The target is a MarR family transcriptional regulator from Nocardia.

Target sequence: MAFTESEAKVLGALSNLDPTEALAVRQLCRATRLPETSIHRALLRLSRTGLAMGTLQGPARWRCTNRGRLAITRPVYREYAGTRP

Starting binder sequence: HEELAEEIERIIDEAFNLLEEFAALGISNEDLWDMGDELLDMAEQLHRIMREAETADPEEYENAIDRLEELRDEFEREFQEFKEEFERFKRSQ

A model of the two together, with the target as the first chain:
């Protein structure tokens, strides 16, 4: 399954976090330089397919799942993944 | 016109908050996911029209405002339907 550019950027940003870290939407906007609407769309799609997950502690905070981490390691997405997981 | 833009942004922000809650729950309900996608499409369209209005001549500006009002009303209807469906789903759990 191919990601849109927004999805790849968001998943990439989440995949670079330590396993205990999670980002709010505003932090994702800053990290990806995408509009808030694009962040919400990417998160909706990534959550739908099990590649990202959120927690509900006030504003939701988002992190990459193991499936998401594997998905972003494909060579075609190399530019979106930071250092190796 | 500033009042319209502020109203639209408030409605969009309310929708973003609920969609974020919905997405965080990881629910397997395809209709709700599809409705969420449609709301986000409309939100992007609303923002696009607002940007067009900023540089429009008077005739284009009036047309953009009419489009904003129509899409704002449609967005509110779809958002209300999403809220009702989401609540119904939660009660059925």
């Amino acid at each position: 399954m191919a990601f849109t550019e927004s999805e790849a950027k968001v998943l990439g940003a989440l995949s670079n976090l330590d396993p205990t870290e999670a980002l709010a939407v505003r932090q994702l906007c800053r990290a990806t330089r995408l509009p808030e609407t694009s962040i919400h769309r990417a998160l909706l799609r990534l959550s739908r397919t099990g590649l990202a997950m959120g927690t509900l502690q006030g504003p939701a905070r988002w992190r990459c799942t193991n499936r998401g981490r594997l998905a972003i390691t494909r060579p075609v997405y190399r530019e979106y993944a930071g250092t190796r997981p | 016109h500033e009042e319209l833009a502020e109203e639209i942004e408030r409605i969009i922000d309310e929708a973003f908050n609920l969609l974020e809650e919905f997405a965080a729950l990881g629910i397997s309900n395809e209709d709700l996911w599809d409705m969420g996608d449609e709301l986000l499409d409309m939100a992007e369209q609303l923002h696009r029209i607002m940007r067009e209005a900023e540089t429009a001549d008077p005739e284009e500006y009036e047309n953009a405002i009419d489009r904003l009002e129509e899409l704002r009303d449609e967005f509110e209807r779809e958002f209300q339907e999403f809220k009702e469906e989401f609540e119904r789903f939660k009660r059925s759990q």

All structures here are computed, and every effect on binding is judged from those predictions rather than measured.

So if I introduce p.Asp37Glu into the starting binder, does predicted binding go down?

Result: No, it goes up. Asp37, in the binder's second helix, forms salt bridges with Arg45 and Arg48 on a target helix. Glutamate keeps the negative charge and is one methylene longer. It pairs with the target's Arg41 and Arg45 instead, and rests against Leu44 and Arg45, so the extra reach probably suits this row of arginines. This mutant becomes the template, the best design so far, on which further substitutions are made.

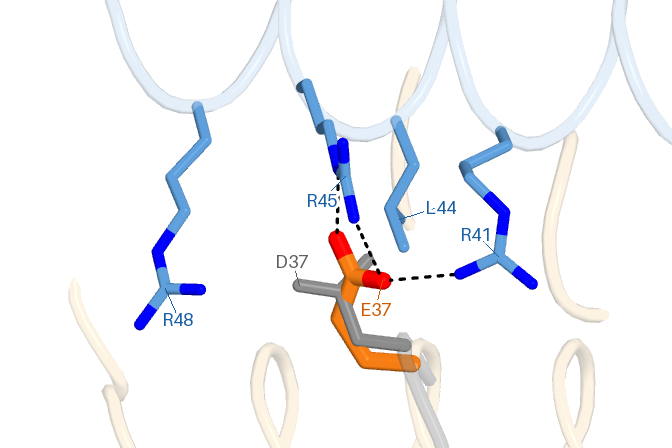
The binder's p.Asp37Glu beside target Arg41, Leu44, Arg45 and Arg48, with the old side chain in gray, the new one in orange and target residues in blue. The close-ups each come from a single predicted structure, whose polar contacts are dashed; the text follows the consensus of the predictions, so the two can differ.

Do p.Gly26Gln and p.Leu40Phe together favour or disfavour binding to the target?

Result: They are predicted to favour it. Gly26, in a binder loop, only grazes target Ser47, whereas glutamine hydrogen-bonds to the backbone of target Ala52, in a strand. In the binder's second helix, Leu40 lies against target His40 and Arg41, and the larger phenylalanine also covers Leu44. Binder Glu37 gains a backbone hydrogen bond with target Arg41, while binder Glu44 leaves target Thr37. Either substitution could account for the gain, and both enter the template.

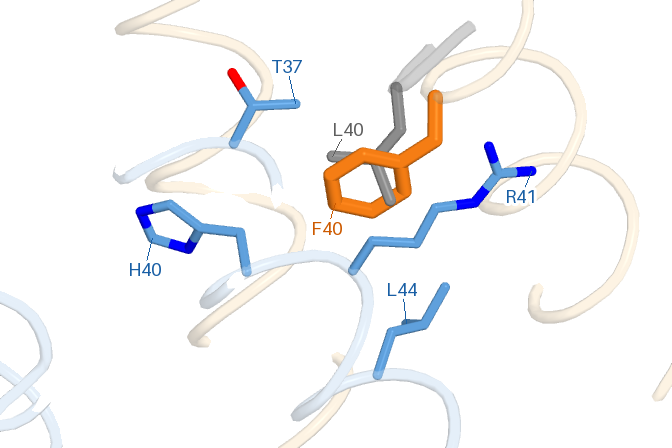
The binder's p.Leu40Phe with target Thr37, His40, Arg41 and Leu44.

In what direction, if any, would p.Ala23Arg with p.Asp41Glu move binding?

Result: Sharply downward in the prediction, which no longer places the binder reliably. Ala23, in the binder's first helix, nestles against target Leu44 and Trp62 and makes a backbone hydrogen bond with Ser47. A long, charged arginine may not fit there. Binder Asp41 pairs with target Arg41, and glutamate keeps that charge but alters the reach. Their effects cannot be separated, and neither is kept.

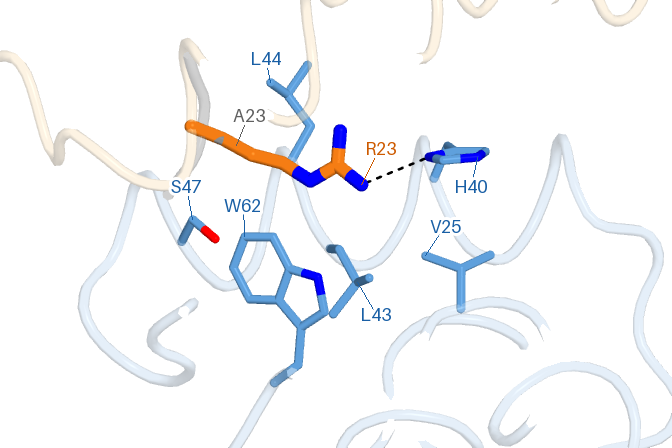
The binder's p.Ala23Arg with target residues including Leu44, Ser47 and Trp62.

Statement: p.Leu19Thr with p.Glu30Gly would impair recognition of the target. True?

Result: True, predicted recognition is badly impaired. Position 19, in the binder's first helix, only brushes target Leu44 as either leucine or threonine. Glu30, in the second helix, has a salt bridge to target Arg48 that glycine cannot make. Both new residues are also poorer helix formers, so the cost may lie in the binder's own structure as well as the lost bridge. The template stands.

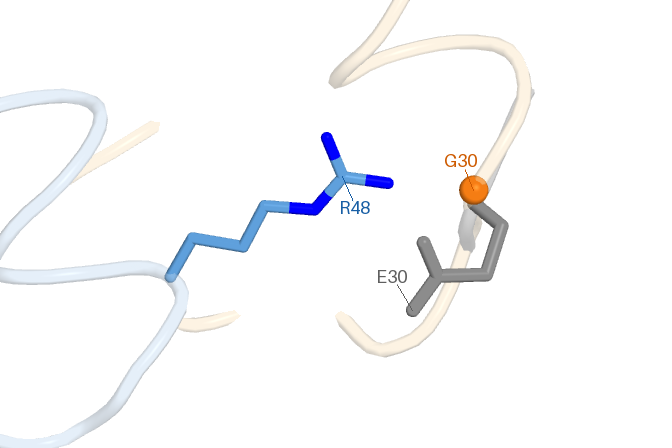
The binder's p.Glu30Gly with target Arg48.

Does the combination of p.Glu20Ile and p.Phe40Tyr strengthen or weaken the complex?

Result: It is predicted to weaken it greatly, leaving no dependable binding arrangement. Glu20, in the binder's first helix, lies against target His40, Ala60 and Trp62 and hydrogen-bonds to Trp62. Isoleucine has no polar tip for that bond. At binder position 40, tyrosine adds a hydroxyl to the ring that meets target His40, Arg41 and Leu44. This mutant alone cannot apportion the loss, and it is discarded.

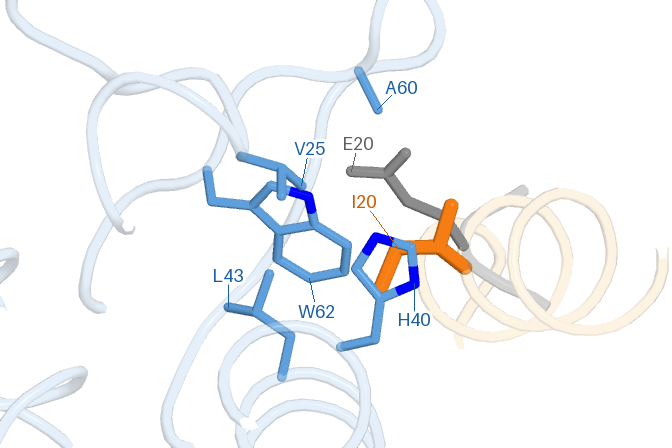
The binder's p.Glu20Ile with target residues including His40, Ala60 and Trp62.

Would the binder bind better or worse after p.Phe16Ile and p.Glu37Asp?

Result: Much worse, according to the model. Phe16, in the binder's first helix, touches target Thr37 and His40, while isoleucine retains only His40. Binder Asp37 still bridges target Arg41 and Arg45 but no longer rests against Arg45. Farther off, binder Ala23 loses its bond to target Ser47, Ala24 leaves target Gly54, and Leu25 leaves target Leu56. The smaller side chains may shift how the whole binder sits. Neither is carried forward.

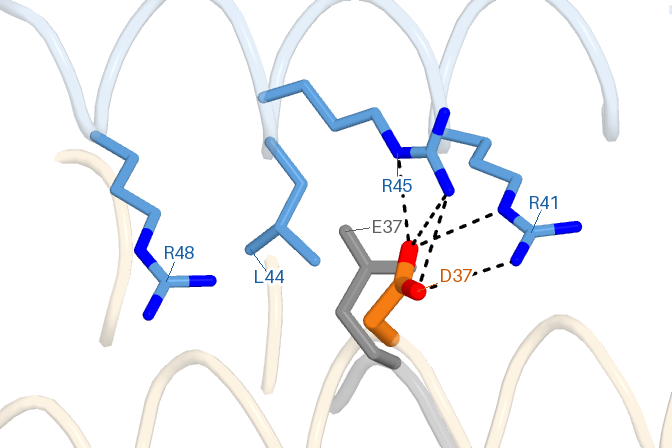
The binder's p.Glu37Asp with target Arg41, Leu44, Arg45 and Arg48.

If I introduce p.His47Val, does binding go down?

Result: Yes, predicted binding drops. His47, in the binder's second helix, only skims target Thr37, and valine makes no consistent contact with the target. So slight a contact hardly explains the drop, though valine's poor fit to helices may contribute. The template keeps histidine.

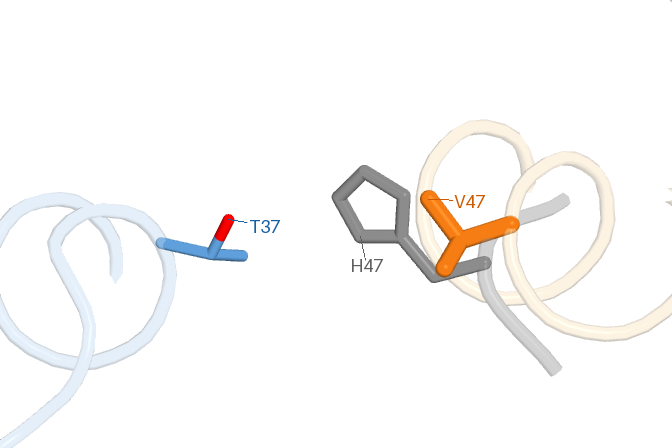
The binder's p.His47Val with target Thr37.

Comment on whether p.Glu37Gln favours or disfavours binding.

Result: It strongly disfavours predicted binding, and the binder finds no convincing position. Glutamine is nearly the same size as glutamate and can still hydrogen-bond, but it cannot form the salt bridges to target Arg41 and Arg45. This lone substitution suggests that length is not enough at binder position 37 and that the charge matters. Glutamate stays.

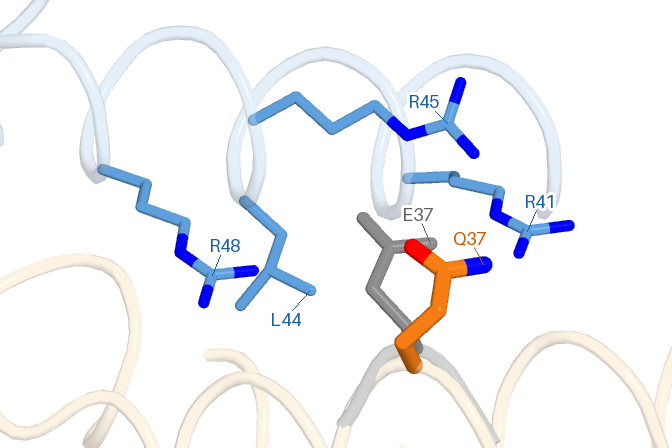
The binder's p.Glu37Gln, overlaid on the template's pose, with target Arg41, Leu44, Arg45 and Arg48.

Which way, if any, would p.Glu20Met move binding?

Result: Downward, as modelled. Methionine keeps the binder's contact with target His40 but lies against Leu43 and Leu44 in place of Ala60 and Trp62, and the hydrogen bond to Trp62 disappears. The new hydrophobic contacts apparently do not make up for what glutamate provides, so the template is unchanged.

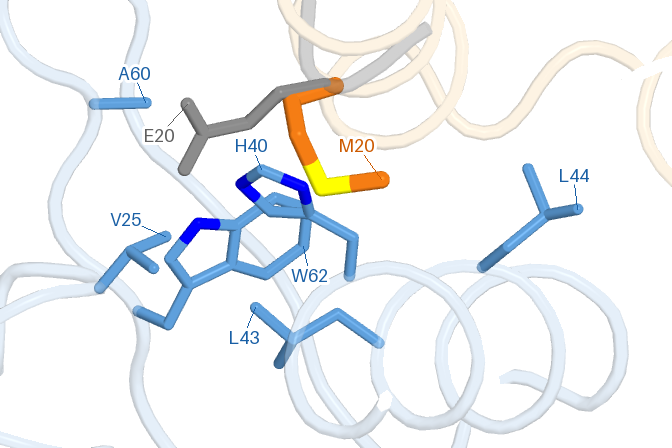
The binder's p.Glu20Met with target residues including His40, Leu43, Leu44 and Trp62.

Statement: p.Glu44Leu would impair recognition of the target. True?

Result: True, recognition is predicted to suffer severely, with no reliable placement of the binder. In the template, Glu44 on the binder's second helix forms a salt bridge with target Arg41, as do binder Glu37 and Asp41. Leucine suits a helix but offers no charge, which probably leaves this arginine less well matched. The substitution is dropped.

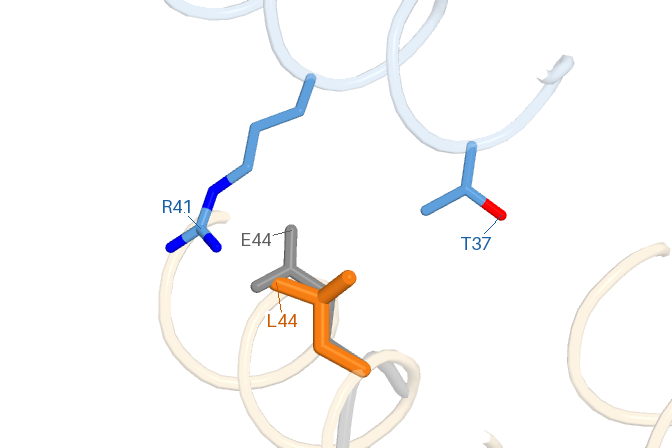
The binder's p.Glu44Leu, overlaid on the template's pose, with target Thr37 and Arg41.

Does p.Glu20Gln strengthen or weaken the complex?

Result: It weakens the predicted complex. Glutamine preserves the contacts with target His40, Ala60 and Trp62, including the hydrogen bond to Trp62, so the contacts do not explain the decline. The negative charge may help in its own right on this arginine-rich target, or make for a better hydrogen bond. The binder keeps Glu20.

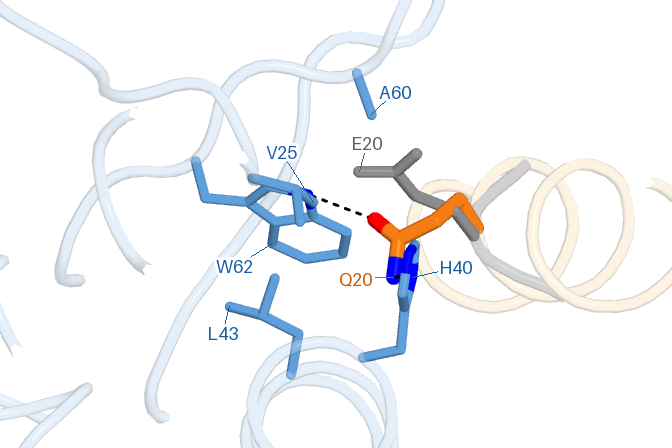
The binder's p.Glu20Gln with target residues including His40, Ala60 and Trp62.

Would the binder bind better or worse after p.Glu20Asn and p.His47Phe?

Result: Far worse, by prediction. Asparagine is shorter than glutamate and neutral. It still touches target His40 and Trp62, but its hydrogen bond goes to His40 instead of Trp62, and it loses Ala60. Phenylalanine at binder position 47 grazes target Thr37 just as histidine does. The visible changes are at position 20, though either substitution may contribute, and neither is retained.

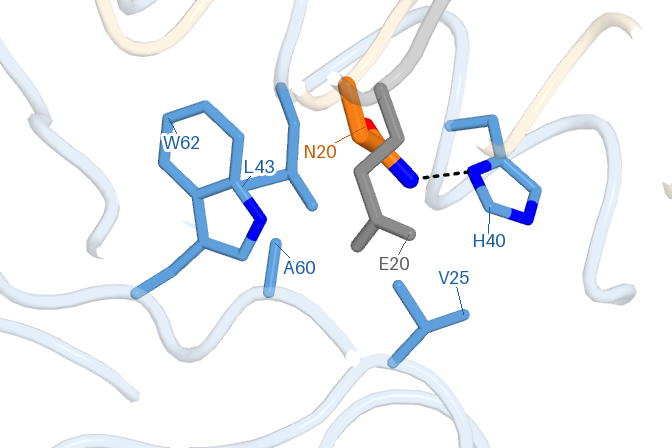
The binder's p.Glu20Asn with target residues including His40, Ala60 and Trp62.

So if I introduce p.Glu20Asp and p.Glu21Ser, does binding go down?

Result: Yes, it is computed to drop. Aspartate keeps the charge with less reach. It hydrogen-bonds to target His40 and touches Trp62, but loses Ala60 and the bond to Trp62. Neighbouring binder position 21 only brushes target Leu56 before and after, while binder Ala24 loses its contact with Leu56. Position 20 seems to need glutamate's length as well as its charge, although the serine may share the blame. The template stays as it is.

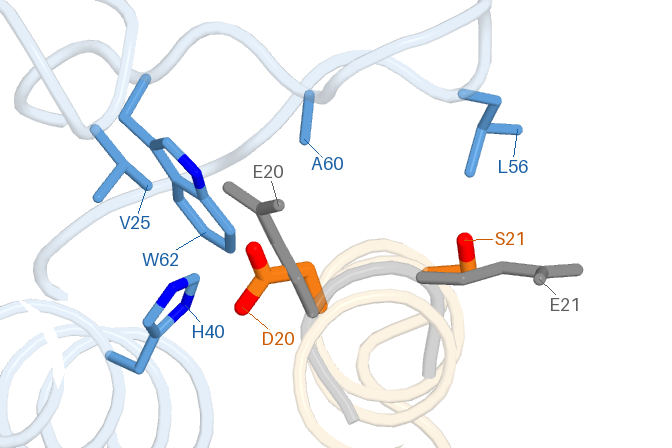
The binder's p.Glu20Asp and p.Glu21Ser with target residues including His40, Leu56, Ala60 and Trp62.

Does p.Glu37Leu favour or disfavour binding?

Result: It heavily disfavours predicted binding, and no trustworthy arrangement emerges. Leucine might rest against the hydrocarbon part of target Arg45, as glutamate does, but cannot pair with the charged ends of Arg41 and Arg45. Like the glutamine mutant, this points to a need for an acid, and the binder retains Glu37.

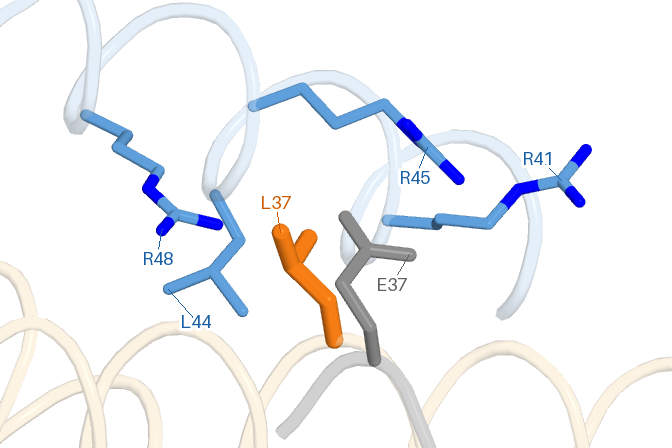
The binder's p.Glu37Leu with target Arg41, Leu44, Arg45 and Arg48.

In what direction, if any, would p.Glu21Gln with p.Ala23Glu move binding?

Result: Steeply downward in the model, with the binder's position left uncertain. Binder Glu21 has only a glancing contact with target Leu56, whereas Ala23 sits close against target Leu44 and Trp62. Both mutants with a large, charged residue at position 23 fare badly, which suggests a snug, nonpolar site, although each carries another substitution. This pair is set aside.

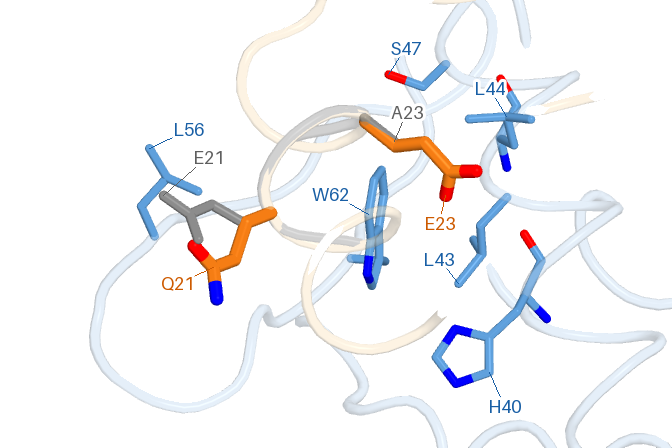
The binder's p.Ala23Glu and p.Glu21Gln, overlaid on the template's pose, with target residues including Leu44, Ser47, Leu56 and Trp62.

Statement: p.Leu25Gly with p.Trp33Asp would impair recognition of the target. True?

Result: Not true; predicted recognition stays about level. Glycine at the end of the binder's first helix gives up most of Leu25's contact with target Leu56. In the second helix, Trp33 covers target Leu44, Ser47 and Arg48, while aspartate meets only Arg48, forming a salt bridge. Binder Glu30 and Asp34 lose their own bridges to that arginine, and Glu37 loses its backbone bond with target Arg41. In exchange, binder Phe16 reaches target Glu36, and binder Phe40 and Glu44 reach target Thr37. Gains and losses seem to cancel, and the template is not replaced.

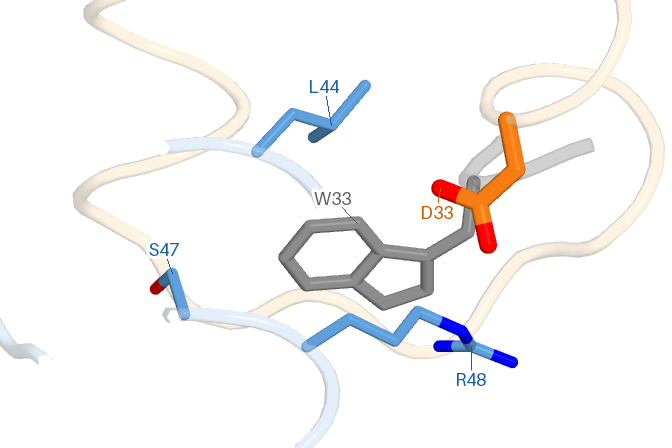
The binder's p.Trp33Asp with target Leu44, Ser47 and Arg48.

Do p.Glu30Leu and p.Phe40Glu strengthen or weaken the complex?

Result: They are expected to weaken it greatly, and the model yields no credible placement. Leucine at binder position 30 cannot bridge to target Arg48. Glutamate at binder position 40 replaces the ring covering target His40, Arg41 and Leu44 with a charge, which probably suits the leucine poorly despite the nearby arginine. Either change could be responsible, and both are left behind.

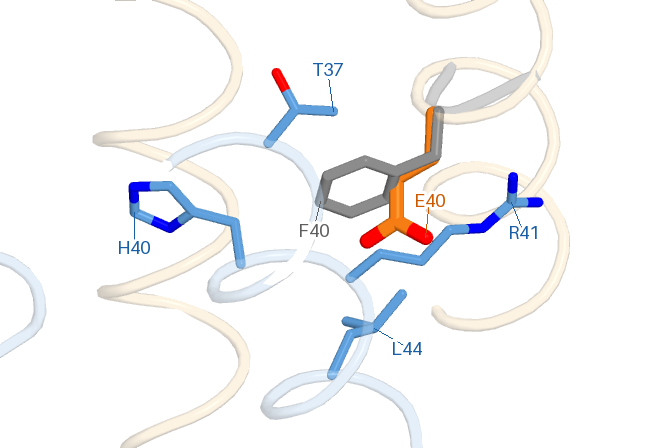
The binder's p.Phe40Glu, overlaid on the template's pose, with target Thr37, His40, Arg41 and Leu44.

Would the binder bind better or worse after p.Gln26Ile and p.Glu37Val?

Result: Much worse, the prediction suggests, again with no settled position on the target. Isoleucine in the binder's loop cannot reproduce glutamine's hydrogen bond to the backbone of target Ala52, and valine cannot bridge target Arg41 and Arg45. Other neutral residues at position 37 are very costly on their own, so this mutant says little about position 26. The template is unaltered.

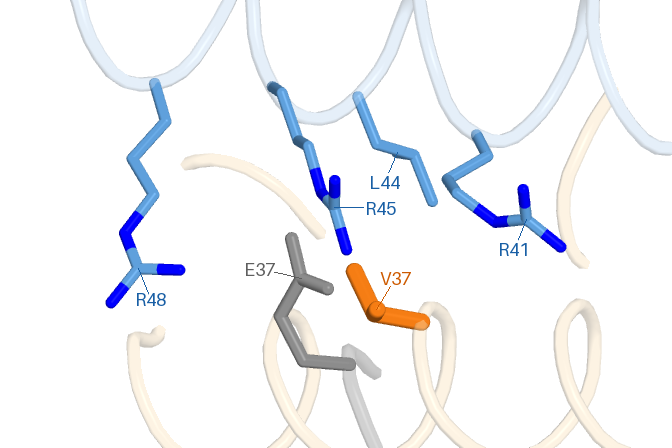
The binder's p.Glu37Val with target Arg41, Leu44, Arg45 and Arg48.

If I introduce p.Ala24Ile and p.Phe40Tyr, does binding go down?

Result: No, predicted binding goes up. Ala24, in the binder's first helix, touches target Gly54, Leu56 and Trp62. Isoleucine keeps these and adds Thr55, plausibly filling more of the surface over the target's strands. Binder Tyr40 meets target His40, Arg41 and Leu44 just as phenylalanine does. Binder Glu44 regains target Thr37, while binder Leu25 leaves target Leu56 and Glu37 loses its backbone bond with target Arg41. Neither substitution can take sole credit, but tyrosine is evidently tolerated here, which casts suspicion on p.Glu20Ile in the earlier pairing. Both join the template.

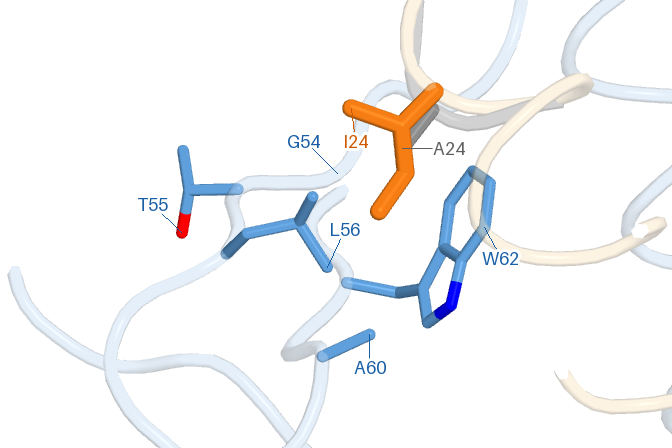
The binder's p.Ala24Ile with target Gly54, Thr55, Leu56, Ala60 and Trp62.

This mutant is the best design overall, with a confidently modelled interface and far better predicted binding than the starting binder. Relative to the start, it carries p.Ala24Ile, p.Gly26Gln, p.Asp37Glu and p.Leu40Tyr.

Final binder sequence: HEELAEEIERIIDEAFNLLEEFAILQISNEDLWDMGEELYDMAEQLHRIMREAETADPEEYENAIDRLEELRDEFEREFQEFKEEFERFKRSQ

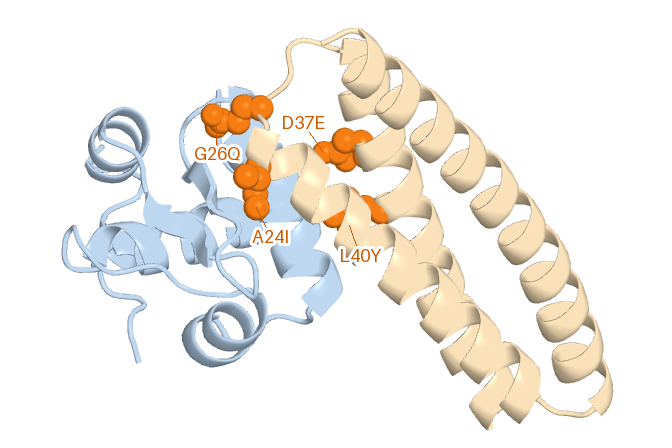
The whole final complex, with the target in pale blue, the binder in pale orange and the side chains that differ from the start as orange spheres.

What does this target want from a binder?

The predictions favour acids along the binder's second helix, facing the target's arginines. The clearest cases are Glu37, which bridges target Arg41 and Arg45, and Glu44, which joins binder Asp41 at target Arg41. Binder Glu30 and Asp34 serve target Arg48, though that pairing appears more flexible, since an aspartate at position 33 can take it over. Among the acids, the best designs place an aromatic ring at position 40, over target His40, Arg41 and Leu44.

On the binder's first helix, the predictions favour glutamate at position 20, apparently for both its charge and its reach to target Trp62. With less certainty, because the evidence comes from paired substitutions, they favour phenylalanine at 16 against target Thr37 and His40, a small residue at 23 against target Leu44 and Trp62, and isoleucine at 24 over the target's strands. The same caution applies to glutamine at 26 in the following loop, which in the final design hydrogen-bonds to target Ser47 and Ala52.

The predictions argue against removing the charge at binder position 20, 37 or 44, shortening the acid at 20 or 37, or putting valine at 47. Large, charged residues at 23 and an acid in place of the ring at 40 are probably best avoided too.